# Fitting a minibinder to an ADP-ribose pyrophosphatase

How does a small helical protein grip a surface that mixes clustered glutamates, a run of glycines and a loop rich in aromatic rings and prolines? That was the problem posed by this site on an ADP-ribose pyrophosphatase from Rhodobacterales. Every structure and binding outcome here was computed, not measured.

The target: MTFNGAKLALFIGDRLLVIERDAYPHIPYPGHWDFPGGGREGDETPEACALRETEEEVGLVLAEADLVWRRSYERCNGVVWFFVTHLHATRERDIRLGDEGQSWALVQPDWYIGHDLAVPHFAEYLQSYLLHPLTTGGAA

The starting binder, 83 residues long: MKNYKRYSKKEENKIALDFIKILAEDGQITLEEYKKLIREKGPPEAIKELMRLVESNPRIKKIKKEDPDKYEGFLRFLRKYWI

Predicted starting complex, target first:
């Protein structure tokens, strides 16, 4: 399966975990708030990619069963996968910034969606998830 | 089964800058022109143009053939930051 990378909208309680992108001037969206995730390595699946990058970047060990949403998106440089998970609020204690990370924060989802430094298409993907009938229907 | 040397984030960034330097030396695009392209046309169009130039550049084609680890480092840079 061909894909370029995977991203995870990771909720801890009611808040979204975001990480600061590097500020190199020749990358897109320098210094913006990003989701855990990154580029494919080897022949891994999109799920394995998201889980590996999450552990590397923020120290959280998750399983494929923790992923409650998956969508693929075609970008100009290839396919990117978007996943969602919801963890108990107590998992905040387990967050450990990786060696090459700049910072992390727990934010309200609406704060991210409206923020000038959100990555615009990730804000769109997140909004799509939050407004989807299955996620807003309650007792389903 | 392809096993490429793993570069750090910092090293991957340097590889990308080195490729842009090659493009500039060959008269194709400078770093400042690439940054301007990002600002004016947005990141998707800028990366599309960068890839077009990289794929057609004779010196970078030679690097791809003779040092595939470095070329993969460039591709990892793109995958890491463009998502």
């Amino acid at each position: 399966m061909t894909f370029n990378g995977a991203k995870l909208a990771l909720f801890i309680g009611d808040r979204l975990l975001v990480i600061e992108r590097d500020a190199y001037p020749h990358i897109p969206y320098p210094g913006h708030w990003d989701f855990p995730g990154g580029g494919r390595e080897g022949d891994e699946t999109p799920e394995a990619c998201a889980l590996r990058e999450t552990e590397e970047e923020v120290g959280l060990v998750l399983a494929e069963a923790d992923l409650v949403w998956r969508r693929s998106y075609e970008r100009c440089n290839g396919v990117v996968w978007f996943f969602v998970t919801h963890l108990h609020a107590t998992r905040e204690r387990d967050i450990r910034l990786g060696d090459e990370g700049q910072s992390w924060a727990l934010v309200q989802p609406d704060w991210y969606i409206g923020h000038d430094l959100a990555v615009p298409h990730f804000a769109e993907y997140l909004q799509s998830y939050l407004l989807h009938p299955l996620t807003t229907g309650g007792a389903a | 089964m392809k096993n490429y040397k793993r570069y750090s984030k910092k090293e991957e960034n340097k590889i990308a800058l080195d490729f842009i330097k090659i493009l500039a030396e060959d008269g194709q695009i400078t770093l400042e022109e690439y940054k301007k392209l990002i600002r004016e046309k947005g990141p998707p169009e800028a990366i599309k143009e960068l890839m077009r130039l990289v794929e057609s550049n004779p010196r970078i084609k030679k690097i791809k053939k003779e040092d595939p680890d470095k070329y993969e480092g460039f591709l990892r840079f793109l995958r890491k930051y463009w998502i």

Each mutant made one swap in the best design so far.

## 1. Lys80Tyr

Binder Lys80, in helix 5, only grazed target Gly39. What the swap did to predicted binding was strengthen it greatly. The tyrosine lay against target Gly38 and hydrogen-bonded to Glu57, suggesting that a flat ring suited the exposed glycine backbone. Tyr80 was carried forward.

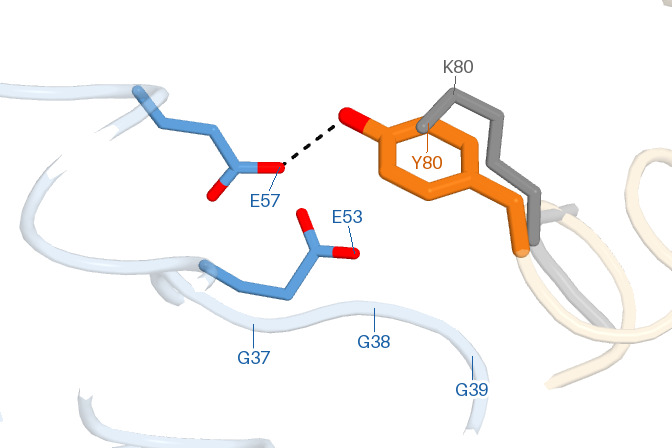
Lys80Tyr beside target Gly37 to Gly39, Glu53 and Glu57, with the old side chain gray, the new one orange and target residues blue. The close-ups each come from a single predicted structure, whose polar contacts are dashed; the description keeps to bonds found in a majority of the models.

## 2. Arg79Met

Next door, binder Arg79 touched target Asn4 and hydrogen-bonded to the backbone of target Arg40. The sequence containing Arg79Met was predicted to bind more loosely. Methionine kept the Asn4 contact, but its side chain could not donate the hydrogen bond, which may have contributed.

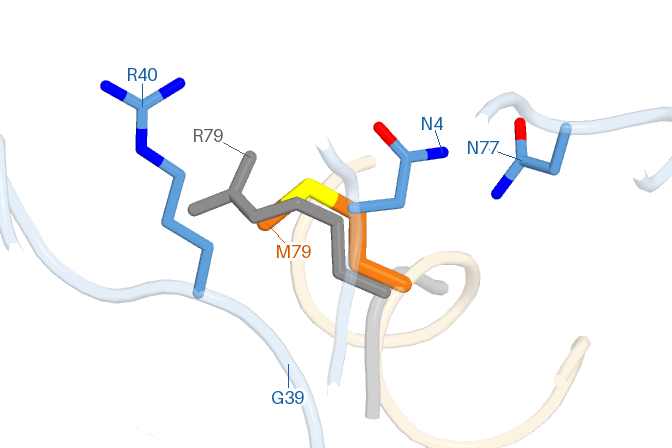
Arg79Met near target Asn4 and Arg40.

## 3. Lys35Ala

In helix 2, binder Lys35 rested on target Pro25. With alanine installed, the model gave a far superior binder. Ala35 still reached the proline, and binder Ile38 gained a contact with target Ile27. A smaller side chain perhaps let the helix settle against that loop. Ala35 was kept.

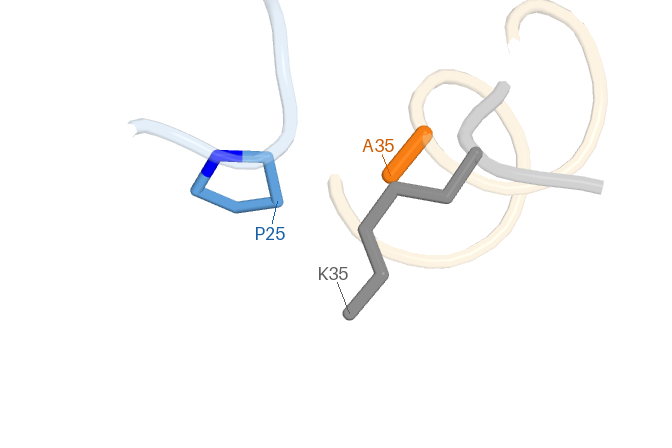
Lys35Ala beside target Pro25.

## 4. Trp82Phe

Binder Trp82, in the terminal loop, spanned target Ile27, Pro28 and Cys76. Predicted binding deteriorated sharply versus the best design so far. Phenylalanine held only Pro28, so the smaller ring apparently could not bridge the two target loops.

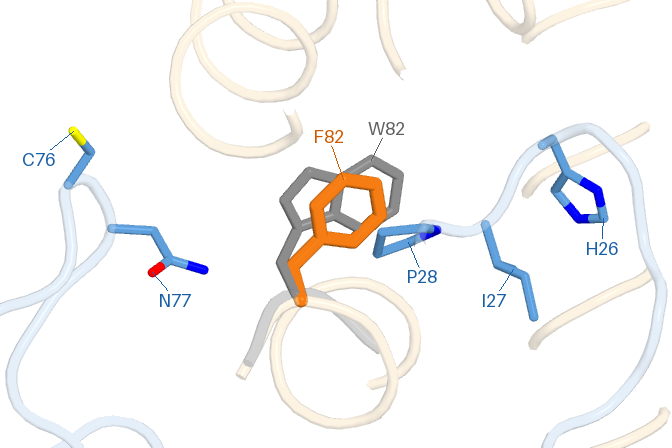
Trp82Phe among target Ile27, Pro28 and Cys76.

## 5. Lys10Ala

Binder Lys10, in helix 1, made only glancing contact with target Glu100. In the alanine mutant, the modelled association was about as strong as before. Ala10 hydrogen-bonded to Glu100 through its backbone, suggesting that the side chain was dispensable. The swap was not retained.

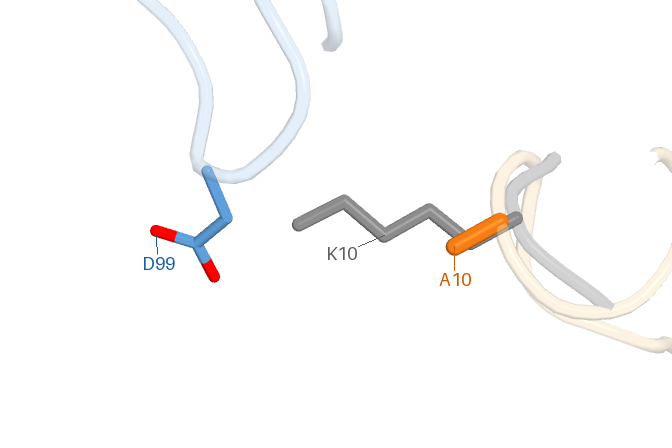
Lys10Ala near target Asp99.

## 6. Arg6Ile

Binder Arg6, in the opening loop, formed a salt bridge with target Glu41. The swap left predicted binding essentially as it was. Isoleucine found no steady partner, so that bridge probably added little. Arg6 stayed.

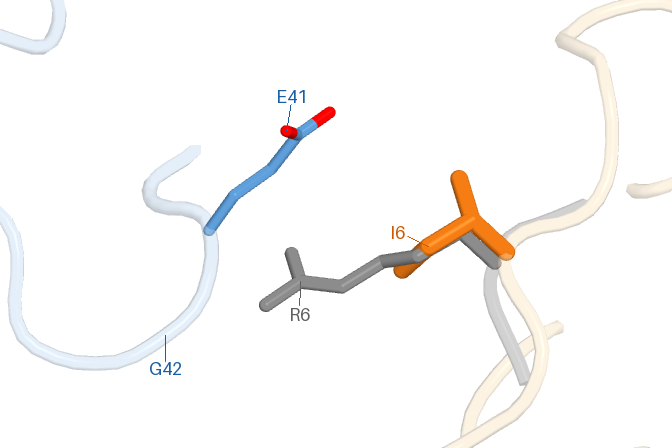
Arg6Ile near target Glu41 and Gly42.

## 7. Ile20Ser

Binder Ile20, in helix 1, leaned on target His26. The serine mutant was computed to bind more loosely. Serine made no lasting target contact, and was probably too short and polar to cover the histidine ring.

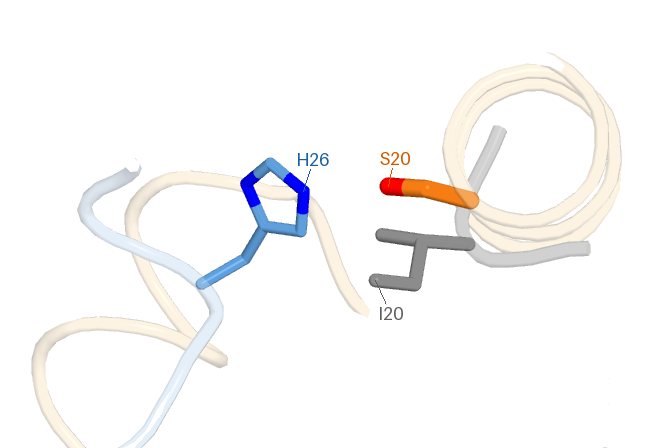
Ile20Ser beside target His26.

## 8. Arg79Leu

Binder Arg79 still met Asn4 and the Arg40 backbone on the target. With leucine installed, the binder was predicted to be inferior. Like methionine, leucine preserved the packing and lost the hydrogen bond, so nonpolar bulk alone seemed a poor substitute for arginine.

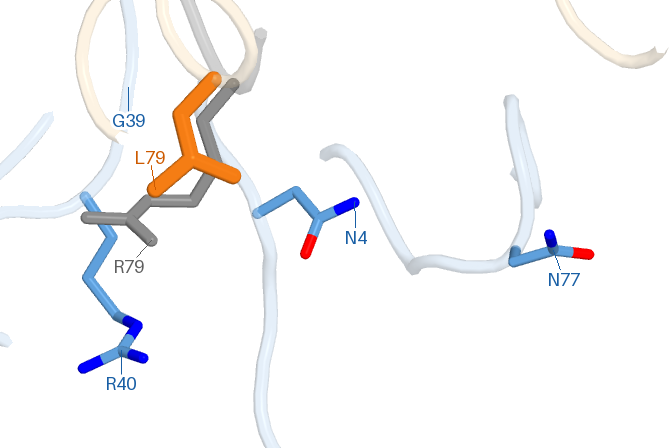
Arg79Leu near target Asn4 and Arg40.

## 9. Leu78Tyr

Binder Leu78, in helix 5, scarcely reached target Asn77. Modelled binding deteriorated badly, and the mutant could not be placed reliably on the target. Tyrosine may have crowded the binder's own fold, but no trustworthy contacts remained to explain the result.

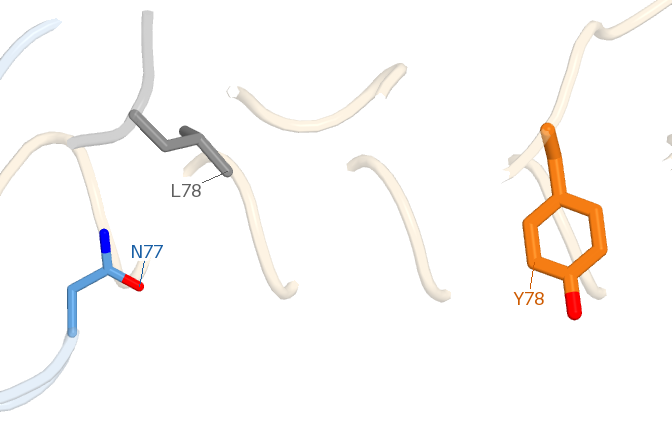
Leu78Tyr, laid onto the earlier design's pose, near target Asn77.

## 10. Arg76Asp

Binder Arg76, also in helix 5, formed another salt bridge with target Glu41. In this charge-reversed mutant, predicted binding was about as strong as in the best design so far. Aspartate had no steady target contact, so this bridge too looked expendable. Binder Arg79 also lost its hydrogen bond to target Arg40, a warning that this bond alone might not explain the preference for Arg79. The swap was set aside.

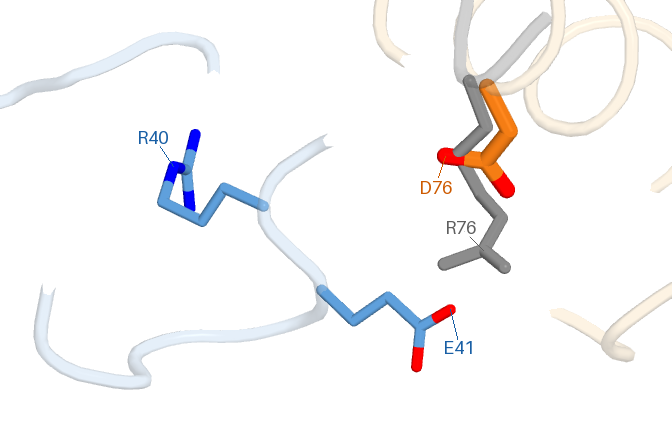
Arg76Asp near target Arg40 and Glu41.

## 11. Tyr81Gln

Binder Tyr81, in helix 5, nestled against target Asp22, Tyr24 and Ile27, hydrogen-bonding to Asp22 and, through its own backbone, to target Arg21. The swap greatly weakened predicted binding. Glutamine touched only target Ile27 and Pro28, and both hydrogen bonds vanished. The ring had probably supplied a packing surface while holding its hydroxyl in position.

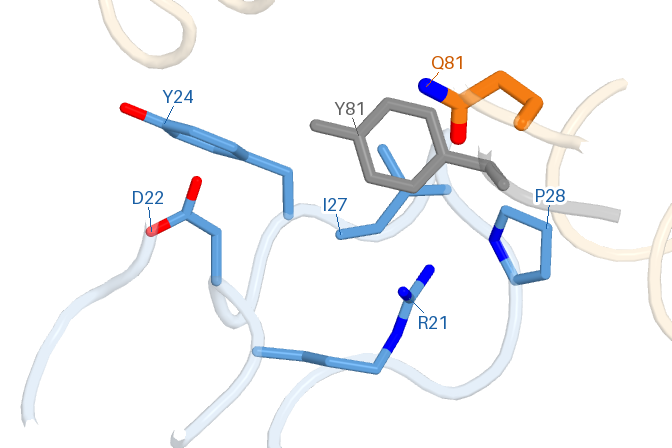
Tyr81Gln among target Arg21, Asp22, Tyr24 and Ile27.

## 12. Pro44Lys

Binder Pro44, in helix 3, sat against target Cys76. The sequence containing Pro44Lys was predicted to bind more tightly. Lysine kept that contact, while the backbone of binder Trp82 gained a hydrogen bond to target Asn4, and binder Ile83 reached target Tyr29. Removing the rigid proline may have let the binder's tail seat better. Lys44 was carried forward.

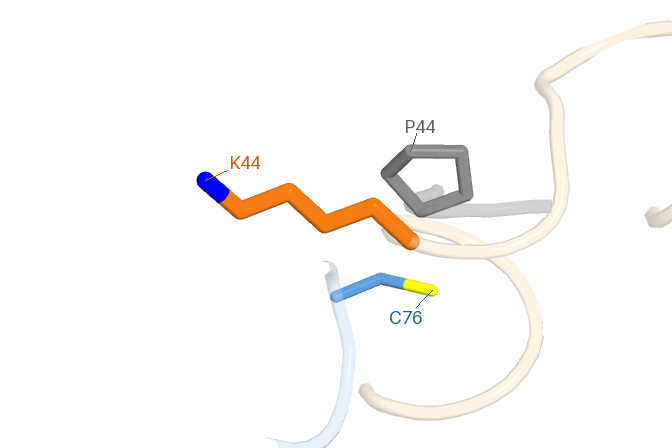
Pro44Lys beside target Cys76.

## 13. Trp82Phe

This swap returned with Lys44 in place, where binder Trp82 touched target Ile27, Pro28 and Cys76 and bonded to Asn4. With phenylalanine installed, the model gave an inferior binder, though by less than before. The ring's contacts survived, but the Asn4 bond went, and binder Ile83 lost target Tyr29 and Val119. The larger indole seemed to help position the whole tail.

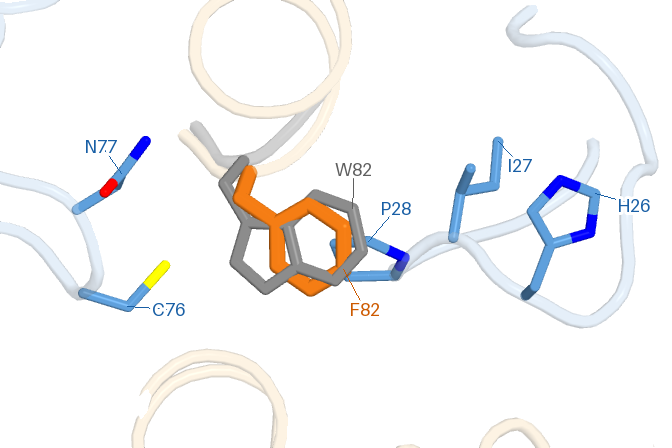
Trp82Phe near target Ile27, Pro28 and Cys76.

## 14. Ile38Tyr

Binder Ile38, in helix 2, pressed against target His26 and Ile27. Computed binding fell far below that of the best design so far. No dependable complex emerged, so crowding of the loop by the longer side chain remained only a guess.

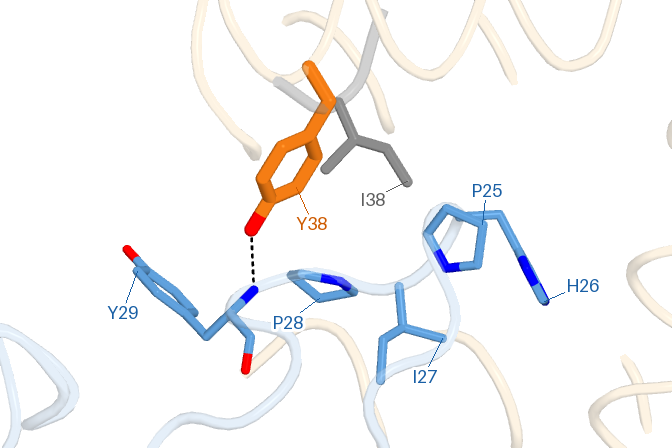
Ile38Tyr along the target loop from Pro25 to Tyr29.

## 15. Lys10Glu

Binder Lys10 now hydrogen-bonded to target Glu100 through its backbone. In the glutamate mutant, the predicted grip was about as strong as before, although two negative charges now sat close together. As with alanine, the side chain here seemed to matter little. Lys10 stayed.

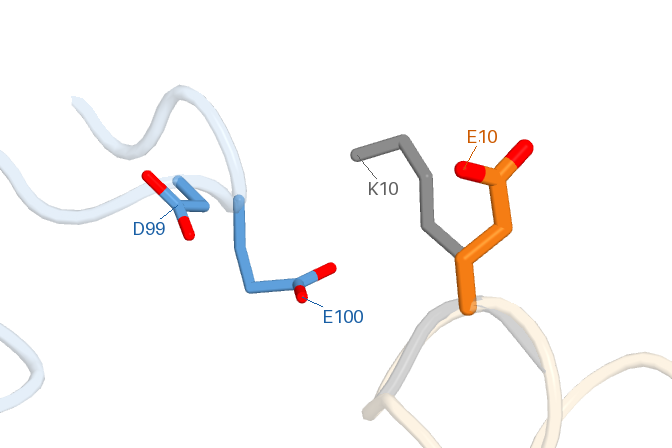
Lys10Glu near target Asp99 and Glu100.

## 16. Tyr81Ile

Binder Tyr81 still engaged target Arg21, Asp22, Tyr24 and Ile27. What isoleucine did to modelled binding was weaken it severely. It touched only target Pro28, and contacts shifted as far away as the binder's first helix. Apparently neither a polar nor a branched nonpolar side chain could replace the phenol ring.

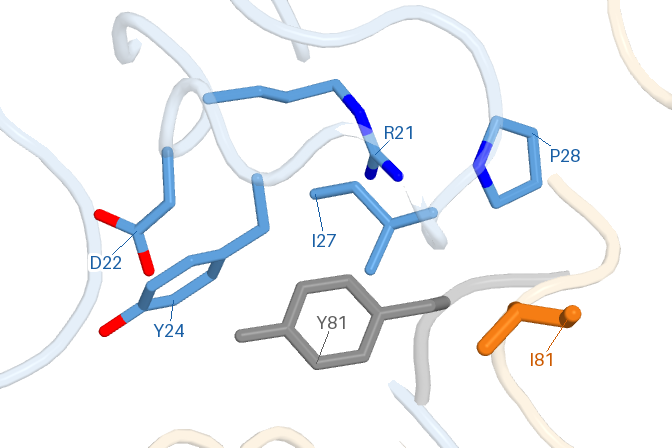
Tyr81Ile among target Asp22, Tyr24, Ile27 and Pro28.

## 17. Lys9Glu

Binder Lys9, in helix 1, formed a salt bridge with target Glu53 and met target Glu100 through packing and a backbone hydrogen bond. The mutant was predicted to bind far more loosely, with no convincing placement on the target. Repulsion from the surrounding glutamates was a plausible cause.

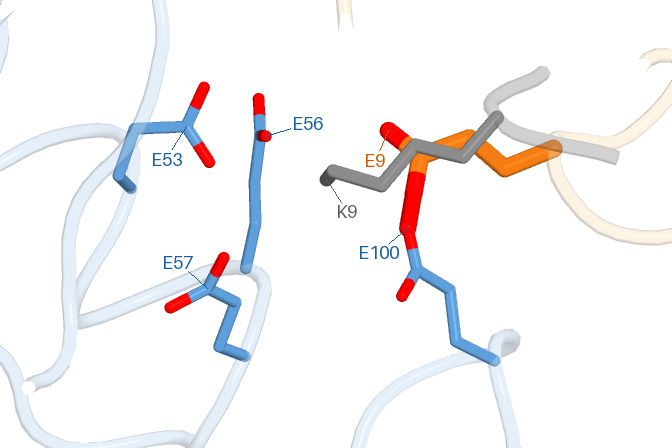
Lys9Glu near target Glu53, Glu56, Glu57 and Glu100.

## 18. Asn13Leu

One turn along, binder Asn13 touched target Tyr24 and hydrogen-bonded to His26. With leucine installed, the binder was expected to be far inferior. Leucine touched both rings and new packing appeared elsewhere, but the hydrogen bond was gone, and binder Tyr81 no longer packed against target Asp22. The amide had probably helped hold the loop in register.

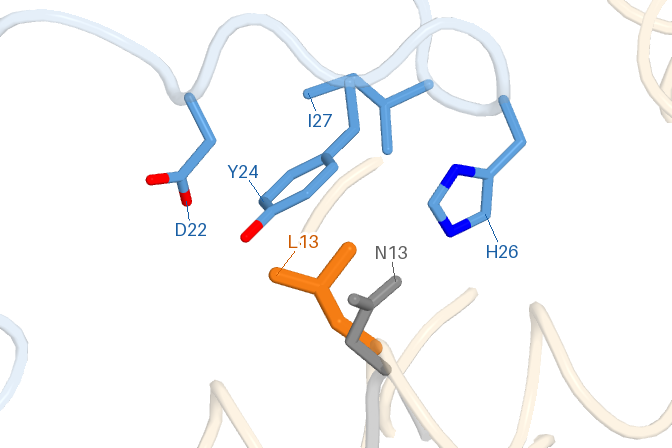
Asn13Leu beside target Tyr24 and His26.

## 19. Ala35Tyr

Binder Ala35 rested on target Pro25. Predicted binding deteriorated versus the best design so far. Tyrosine reached both Pro25 and target His26, but binder Leu31 and Ile38 lost that histidine. As with the original lysine, bulk here seemed to hinder the neighbors' packing.

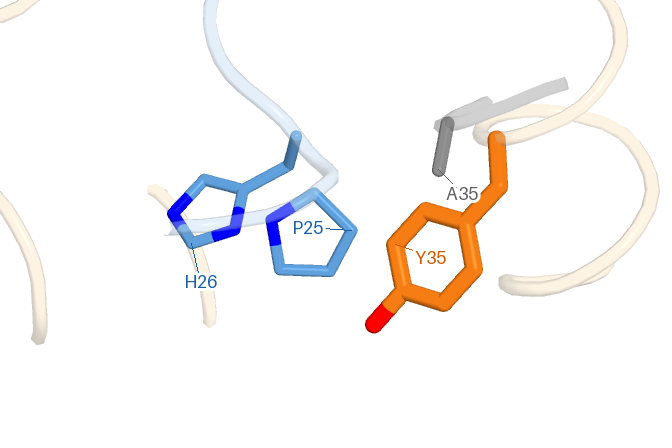
Ala35Tyr beside target Pro25 and His26.

## What this target asked of a binder

The best design overall combined Lys35Ala/Pro44Lys/Lys80Tyr. Its interface was modelled with confidence, and its predicted binding was far better than at the start.

Its sequence: MKNYKRYSKKEENKIALDFIKILAEDGQITLEEYAKLIREKGPKEAIKELMRLVESNPRIKKIKKEDPDKYEGFLRFLRYYWI

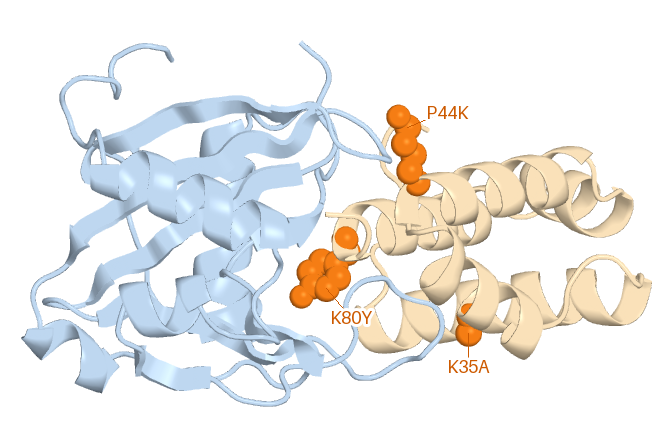
The final complex, with the target pale blue, the binder pale orange and the side chains that differ from the start as orange spheres.

The predictions favored three adjacent aromatic residues on the binder: Tyr80 against target Gly38 and Glu57, Tyr81 at target Asp22 and Tyr24, and Trp82 bridging target Pro28 and Cys76. Around the target loop bearing His26, they favored a binder with a hydrogen-bonding asparagine at 13, isoleucines at 20 and 38, and a small residue at 35. They also preferred lysine to proline at 44.

Charge mattered selectively. The models favored keeping binder Lys9 by the target's glutamates and binder Arg79 by target Asn4, while binder positions 6, 10 and 76 each tolerated losing a positive charge. They disfavored an acid at 9, nonpolar replacements at 13 and 79, smaller side chains at 20, 81 and 82, and tyrosine's bulk at 35, 38 and 78.